User: Which surface of this S-protein homolog from Erythranthe guttata does the nanobody cover?

Target: MASEKRKCIITPKYTIYVANSLPSDSPQLRLHCASKDDDLGFHNLTTGQIFKWDFCNSYIQNTLFFCHLWWGSKDRAFVVFSSKHRNECFSHSCYWEADPEGILFDGVYPPQILVKYYDWKNASGI

Starting nanobody: DVQLQASGGGSVQAGGSLRLSCVASQNIETLLIMGWYRQVPGSQRERVALINKDRKYYAGSVEGRFTISRDNAKNSIYLQMNNLKPEDSAVYYCRALKNRIYWGQGTQVTVSS

Here is the predicted structure of the unmutated complex.
């Protein structure tokens, strides 16, 4: 269960942010994020809201979180954290932002320079 | 809550210049990142320029023509837009990140050929 006050004894604590940077006159962002052990449920974000959680990286380096995001007729599922690529989250923070042009990432919080990692896909097609 | 007030839009001929301003209701030194986005009706809003304490970002289509800047004393950011093209015509929106993302109301920029 994610918590901002969680203490990790052996391994680093990571914090994941998923922010809605979509226009307020467009559909709300719906998200579902989970790992093998934690299902964070479905959430609707209004424009500007940020969904965040923390967790301890596993001792055997096998933690994986993914999120599925929906924006009207578009969606995208992607890995938001993997122990294999944990060094991309330089400050033990992984910042993801849903923007009309796609899904953007910065490995620090507060973010400094956002880079597009993924495009939106059409939810109906495949 | 952070309120953002954008201004400085207007009409110019291609090749002209405009300067957009965005005034924040709070000390902008407490804001993590600010910037400008634009939207043509019927199209999606796109990033134009971002600024934080240390760095600036520009979309490739505006790099070399637009300059973003901060004035902490006036709680403002600016977008200097030079060598404007008809494709720069859009509503420009100011944006800030603090505990969440805040948007200002847009200011219309129209560039005629």
């Amino acid at each position: 269960m994610a918590s901002e006050k969680r203490k990790c004894i052996i391994t680093p604590k990571y914090t994941i942010y998923v922010a809605n940077s979509l226009p307020s006159d467009s559909p709300q962002l719906r998200l579902h994020c989970a790992s093998k052990d934690d299902d964070l449920g479905f959430h609707n974000l209004t424009t500007g809201q940020i969904f965040k959680w923390d967790f301890c990286n596993s001792y055997i380096q096998n933690t994986l979180f993914f999120c599925h995001l929906w924006w009207g007729s578009k969606d995208r599922a992607f890995v938001v954290f993997s122990s294999k690529h944990r060094n991309e989250c330089f400050s033990h923070s992984c910042y993801w932002e849903a923007d009309p042009e796609g899904i953007l990432f910065d490995g620090v919080y507060p973010p400094q320079i956002l880079v597009k990692y993924y495009d939106w896909k059409n939810a109906s097609g495949i | 809550d952070v309120q953002l007030q954008a201004s400085g839009g207007g009409s110019v001929q291609a090749g002209g210049s405009l300067r957009l301003s965005c005034v924040a209701s709070q000390n902008i030194e407490t804001l993590l990142i600010m910037g400008w986005y634009r939207q043509v009706p019927g199209s999606q809003r796109e990033r134009v320029a971002l600024i934080n304490k240390d760095r600036k970002y520009y979309a490739g289509s505006v790099e070399g023509r637009f300059t973003i800047s901060r004035d902490n004393a006036k709680n403002s950011i600016y977008l200097q837009m030079n060598n404007l093209k008809p494709e720069d015509s859009a509503v420009y929106y100011c944006r800030a990140l603090k505990n969440r993302i805040y948007w200002g109301q847009g200011t219309q920029v129209t560039v005629s050929s």

Expert: It covers target strands carrying G48, I50, Y95, E97 and L104, and loops around S21, E101 and Y109 to L114. Numbering is sequential along each chain, not by an antibody scheme. All structures and binding effects here are computed, with no experiment behind them. Each mutant is compared with the parent sequence, the best nanobody so far.

User: In the nanobody's CDR2, N52 grazes target P111 and Q112. What does N52S do?

Expert: The predicted effect is positive. Serine packs against target Q112 and hydrogen-bonds to it, perhaps because the shorter side chain places its polar group better. N52S enters the parent sequence.

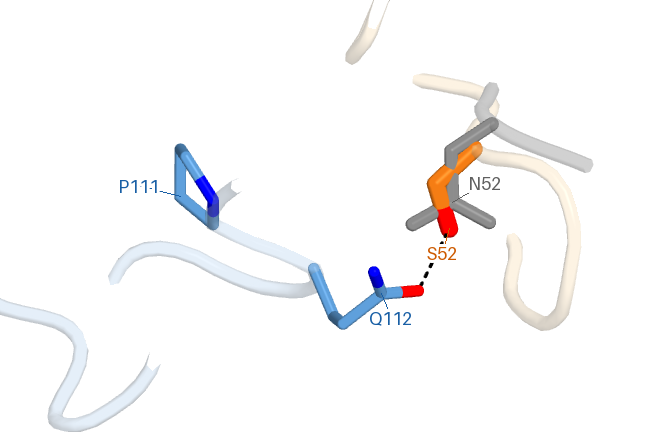
N52S beside target P111 and Q112, with the old side chain gray, the new one orange and target residues blue. Here and below, any dashes link polar atoms that lie close in one sampled model; the discussion ignores those that don't recur across predictions.

User: In CDR3, L97 rests on target Y95 and P111, while N99 brushes target I50. What about L97I+N99G?

Expert: Predicted affinity decreases, so neither is kept. I97 holds target P111 but loses Y95. G99 makes a backbone hydrogen bond to target Y109, while nanobody K98 and L32 lose their contacts with that tyrosine. Isoleucine's earlier branching or glycine's flexibility could be unsettling the loop.

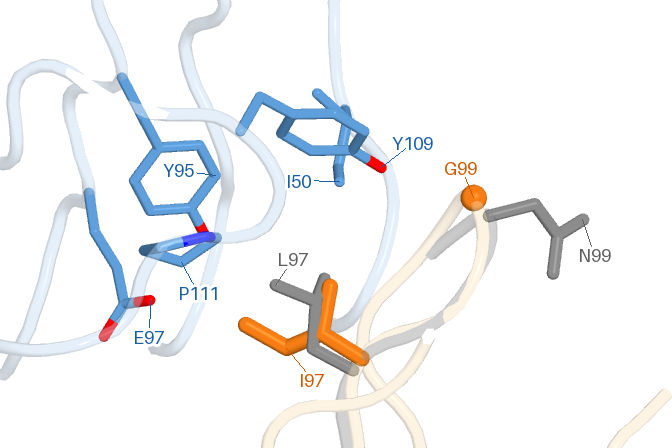
L97I+N99G near target I50, Y95, Y109 and P111.

User: R100, also in CDR3, hydrogen-bonds to the backbone of target T47 and lies against G48. How does R100L fare?

Expert: It is predicted to bind far more weakly and is dropped. No reliable bound structure emerges. Leucine's side chain cannot donate a hydrogen bond, so losing the link to target T47 is a plausible cause.

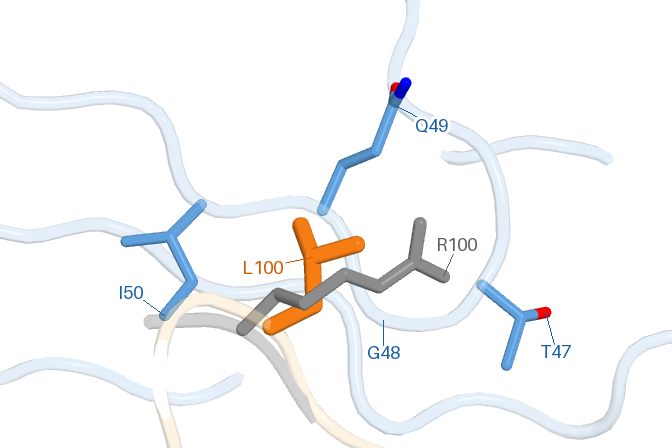
R100L beside target T47, G48, Q49 and I50.

User: Its neighbor I101 packs against target S21 and G48, with a backbone-to-backbone hydrogen bond to G48. And I101H?

Expert: The predicted effect is strongly negative, and the docking becomes uncertain. Histidine has the same backbone, but its flat, polar ring probably fits poorly where isoleucine sits. I101 stays.

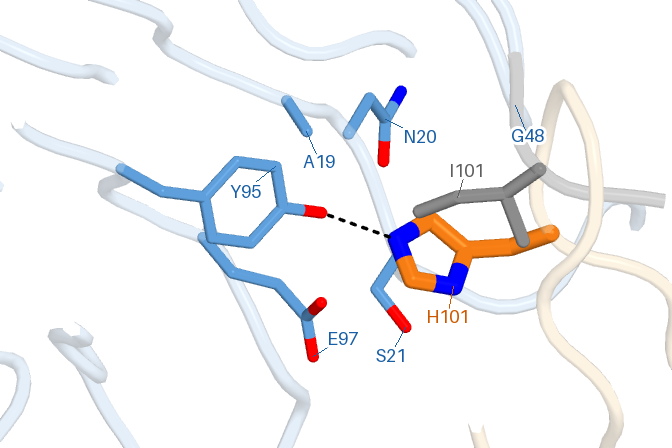
I101H among target A19, S21, G48, Y95 and E97.

User: R95 in CDR3 hydrogen-bonds to target S21 and forms a salt bridge with E97. What if R95Y+R100K changes it along with the arginine at target T47?

Expert: Predicted affinity decreases sharply, with no dependable pose, and both arginines stay. Tyrosine cannot form the salt bridge, and lysine has less reach and fewer hydrogen-bond donors than arginine. Either could be responsible.

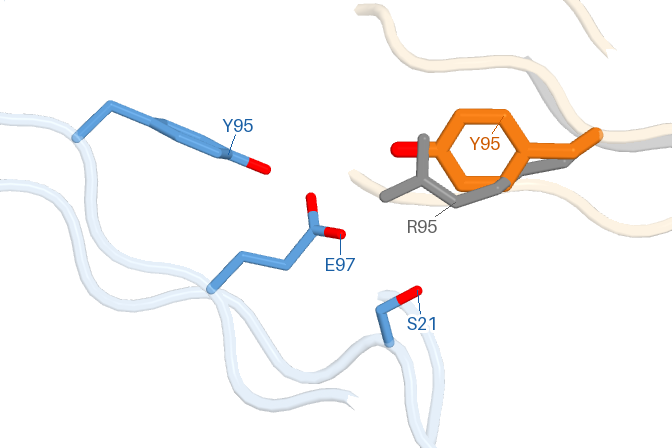
R95Y, laid onto the parent's pose, near target S21, Y95 and E97.

User: E29 in CDR1 has no lasting target contact, and S52 hydrogen-bonds to target Q112. What comes of E29L+S52K?

Expert: This mutant is predicted to bind much more weakly and is discarded. Its placement on the target is unresolved, so contacts offer no explanation, and the two mutations cannot be judged separately.

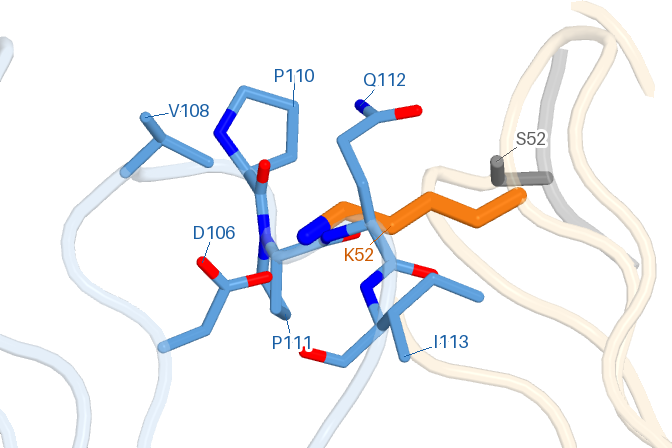
S52K, laid onto the parent's pose, near target P110, P111, Q112 and I113.

User: D54 in CDR2 just reaches target Q112, and L97 still lies on target Y95 and P111. What about D54R+L97I?

Expert: The predicted effect is strongly negative, leaving the parent sequence unchanged. R54 finds no stable partner. I97 again loses target Y95, and nanobody L32 again loses target Y109. That repetition casts suspicion on isoleucine, though it never appears alone.

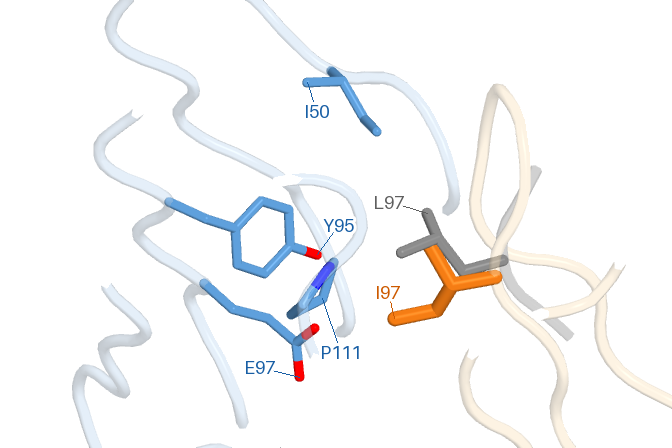
L97I near target I50, Y95, E97 and P111.

User: Back at I101, against target S21 and G48, what does I101Y do?

Expert: Predicted affinity decreases greatly, and no credible complex forms, so it is rejected. Together with histidine, this suggests that rings are hard to accommodate so close to the target's backbone.

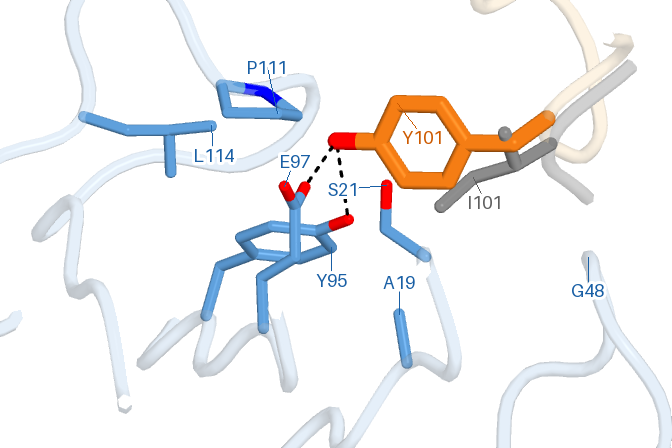
I101Y among target A19, S21, G48, Y95 and E97.

User: I33 in CDR1 skims target P111 and Q112, and R55 in CDR2 leans on target I113. How about I33T+R55K?

Expert: The mutant is predicted to bind more tightly and becomes the parent sequence. T33 hydrogen-bonds to the backbone of target P111, and K55 packs against Q112. Nanobody R47, Y57 and L97 gain packing on target L114, I113 and Y109 respectively, although S52 loses its hydrogen bond. Threonine's hydroxyl suits a proline's exposed carbonyl and may help, but the credit belongs to the pair.

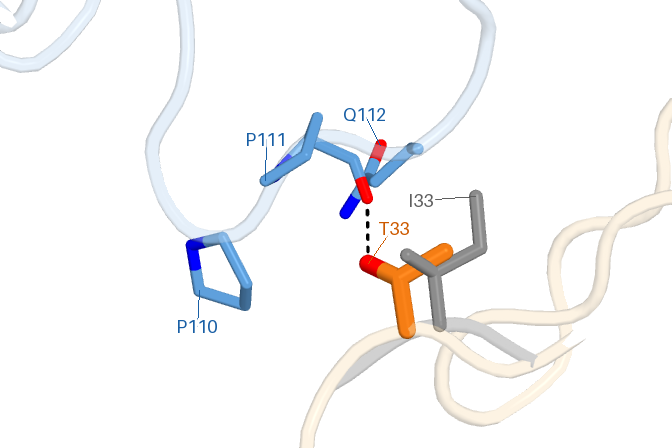
I33T beside target P110, P111 and Q112.

User: Neither I28 nor M34 in CDR1 touches the target consistently. Does I28V+M34L matter?

Expert: Yes, predicted affinity increases, and both are carried forward. The new residues make no steady target contact either, so the interface doesn't explain the gain. An effect on CDR1's shape is one possibility.

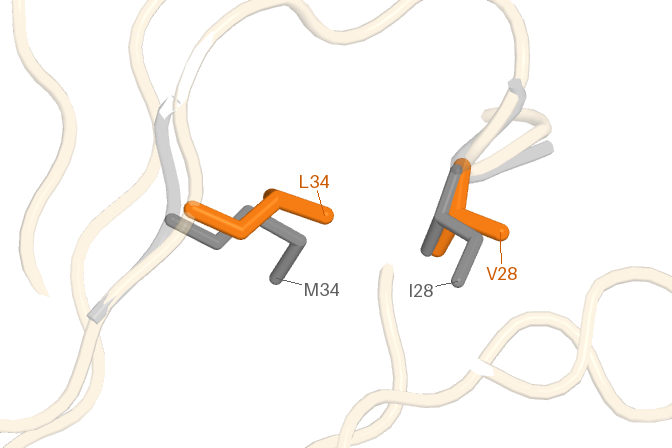
I28V+M34L, with no target residue close enough to draw.

User: S52 now simply packs against target Q112, and R95 still engages target S21 and E97. What happens with S52T+R95K?

Expert: The predicted effect is strongly negative, and neither is adopted. Yet T52 keeps the packing, and K95 keeps both hydrogen bond and salt bridge. Nanobody K55 loses target Q112, while K98 gains a backbone bond to target Y109. These shifts hardly account for so large a drop.

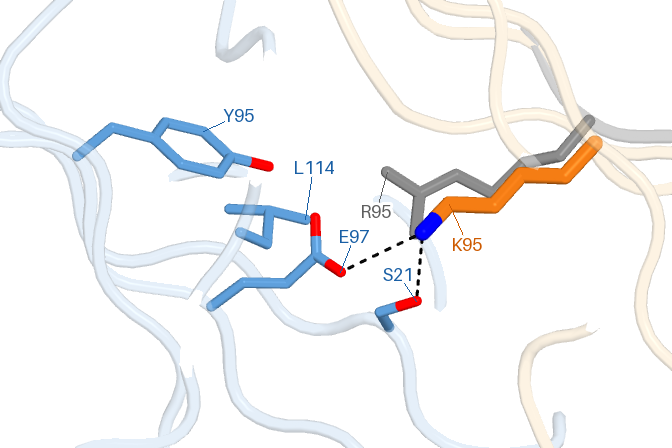
R95K near target S21, Y95, E97 and L114.

User: In CDR2, K53 has no regular target partner, and Y57 rests on target I113. What about K53G+Y57D?

Expert: Predicted affinity increases, making this the new parent sequence. G53 stays out of contact, D57 still packs against target I113, and framework R45 gains a hydrogen bond to the backbone of target S21. The aromatic ring appears dispensable. A small shift in how the nanobody sits might explain the gain.

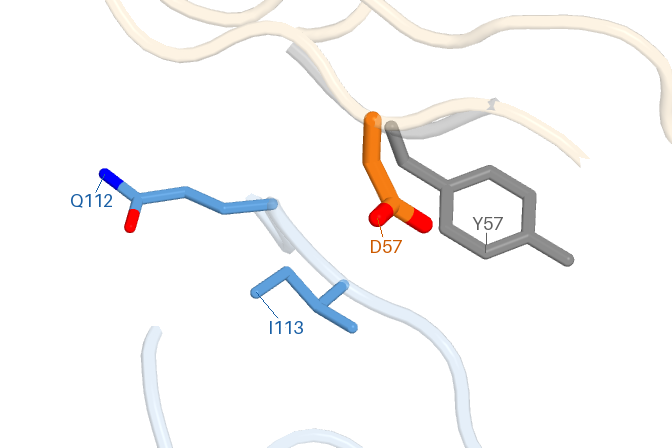
Y57D beside target Q112 and I113.

User: L32 in CDR1 covers target Y109 and P110, and L50 in CDR2 meets target L114. How does L32R+L50W do?

Expert: It is predicted to bind far more weakly, so both leucines remain. R32 retains only target P110, and W50 merely grazes Q112 and L114. Nanobody K55 and D57 lose target Q112 and I113 respectively. Charge may suit the ring-lined patch poorly, or tryptophan may push CDR2 away.

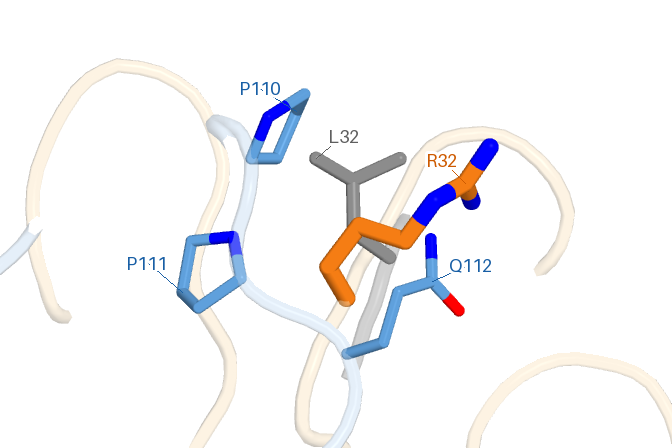
L32R near target P110, P111 and Q112, with the parent laid onto the new pose.

User: L97 now packs against target Y109 and P111, and I101 against target S21 and G48. What of L97V+I101T?

Expert: Predicted affinity decreases steeply, no trustworthy pose remains, and the mutant is set aside. Both side chains shrink and threonine adds polarity, which probably weakens CDR3's hydrophobic packing.

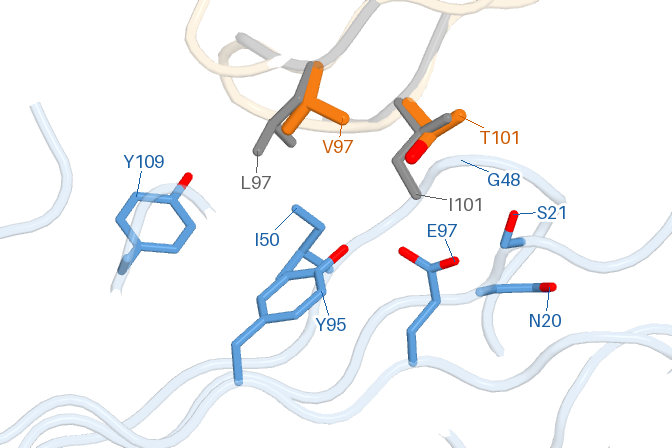
L97V+I101T, laid onto the parent's pose, near target S21, G48, Y95 and Y109.

User: L50 sits on target L114, and K98 in CDR3 lightly touches target Y109. And L50F+K98R?

Expert: The predicted effect is strongly negative, so the parent sequence stands. Both new residues keep those contacts, while nanobody T33 stops packing against target P111. That explains little, although both mutants with an aromatic residue at 50 fare badly, hinting at limited room.

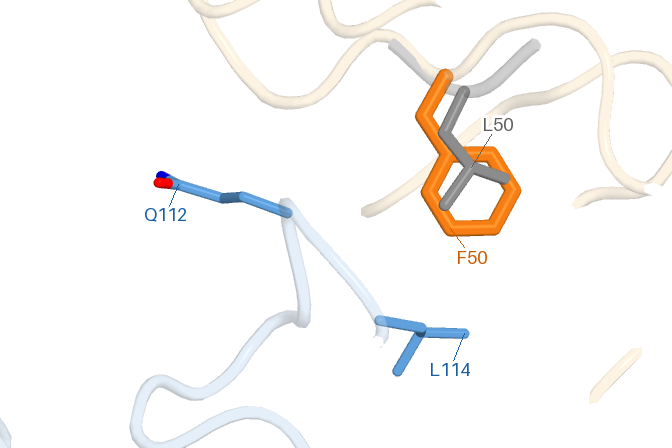
L50F beside target Q112 and L114.

User: With S52 against target Q112 and L97 against target Y109 and P111, what does S52N+L97F do?

Expert: It is predicted to bind much more weakly and is not kept. N52 adds a hydrogen bond to the backbone of target P111, and F97 spreads across target I50, Y95, Y109, P110 and P111. However, nanobody L32 loses target Y109, T33 loses its packing on P111, and R45 loses its bond to S21. The ring may gain contacts by displacing its neighbors, though reverting serine could also cost.

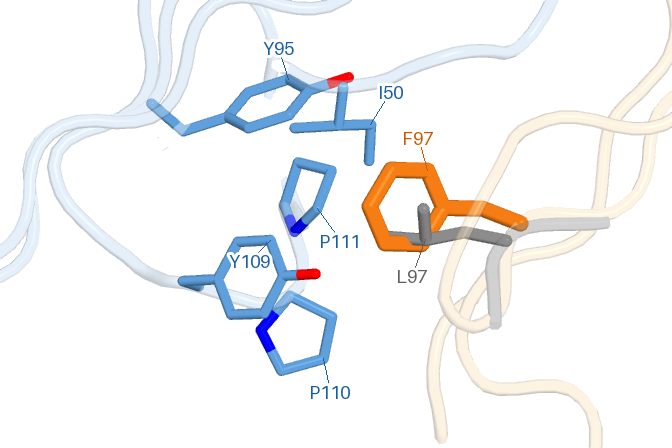
L97F among target I50, Y95, Y109, P110 and P111.

User: T33 packs against target P111 and bonds to its backbone, while R100 holds target T47 and G48. What about T33S+R100Y?

Expert: Predicted affinity decreases substantially, and both are dropped. S33 only brushes target P111, suggesting that threonine's methyl helps position the hydroxyl. Y100 keeps the bond to target T47 and packs against G48 and Q49, so that bond alone does not rescue the pair. Losing arginine's charge may also matter.

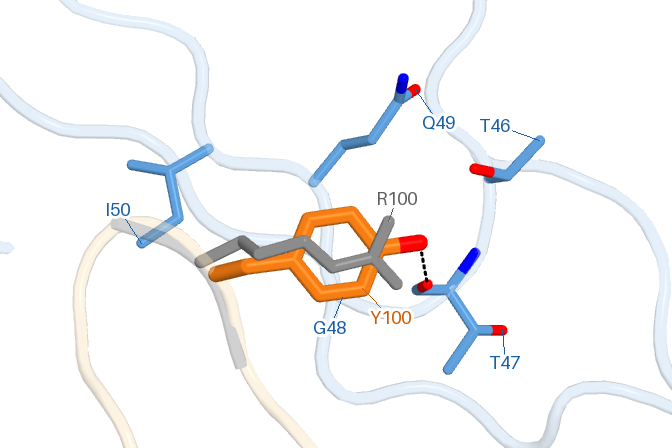
R100Y beside target T47, G48, Q49 and I50.

User: S52 touches target Q112, and D57 touches target I113. How does S52K+D57R compare?

Expert: The predicted effect is negative, and the parent sequence is retained. R57 keeps target I113, and K52 packs against P110 and Q112 while bonding to the backbone of P110. But nanobody L32 loses target Y109 and P110, and R45 loses S21. Lysine can fit here, but perhaps at L32's expense.

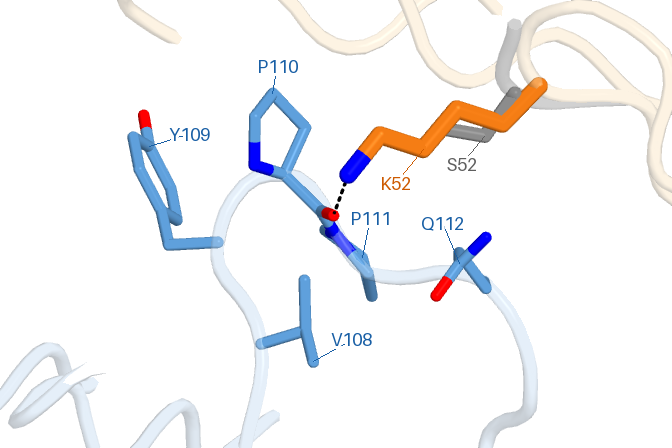
S52K near target Y109, P110, P111 and Q112.

User: T33 holds target P111, and K55 lies along target Q112 and I113. What happens with T33V+K55S?

Expert: This mutant is predicted to bind more weakly and is passed over. Valine preserves the packing on target P111 but lacks the hydroxyl for the hydrogen bond, though nanobody S52 now bonds to that backbone. S55 keeps target Q112 but not I113, and nanobody L97 loses target Y109. Either the missing hydroxyl or the shorter reach could contribute.

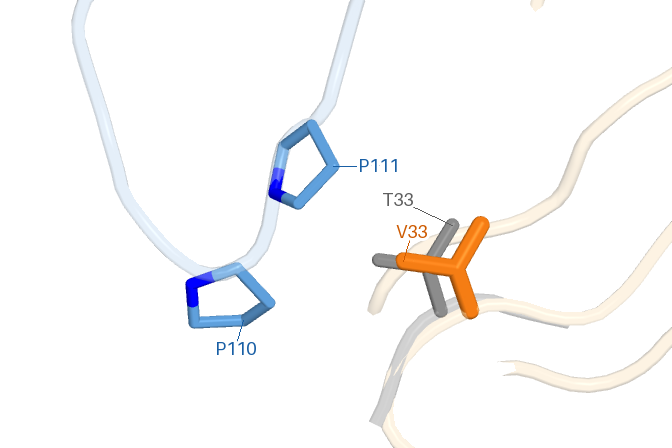
T33V beside target P110 and P111.

User: Which design is best overall?

Expert: The one carrying I28V+I33T+M34L+N52S+K53G+R55K+Y57D. It is predicted to bind far more tightly than the start, with a confidently modelled interface.

Its sequence is: DVQLQASGGGSVQAGGSLRLSCVASQNVETLLTLGWYRQVPGSQRERVALISGDKKDYAGSVEGRFTISRDNAKNSIYLQMNNLKPEDSAVYYCRALKNRIYWGQGTQVTVSS

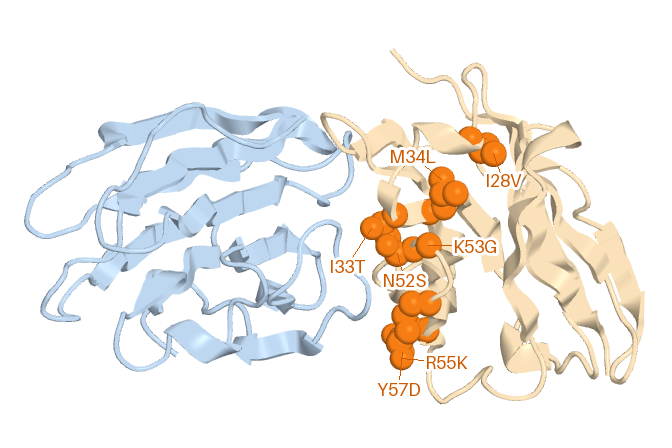
The final complex, with the target pale blue, the nanobody pale orange and the mutated side chains as orange spheres.

User: What does this target want from a binder?

Expert: The predictions favor an intact CDR3: R95 pairing with target E97 and S21, R100 reaching the backbone of target T47, aliphatic I101 against target S21 and G48, and L97 on target Y109 and P111. The evidence is clearest at 100 and 101, where single mutations sharply lower predicted affinity.

Along the target's Y109 to L114 loop, they favor leucines at nanobody positions 32 and 50, threonine at 33 to both pack and hydrogen-bond, a small serine at 52, and lysine at 55, with aspartate accepted at 57. Framework Q44, R45 and R47 contact target P100, S21 and E101 respectively, though no mutant tests them.

They argue against rings at 101, leucine at 100 and, less certainly because those mutations come in pairs, aromatics at 50, reshaping 97 or replacing either CDR3 arginine with lysine. Above all, they disfavor mutants that gain new contacts while pulling neighboring residues off the target.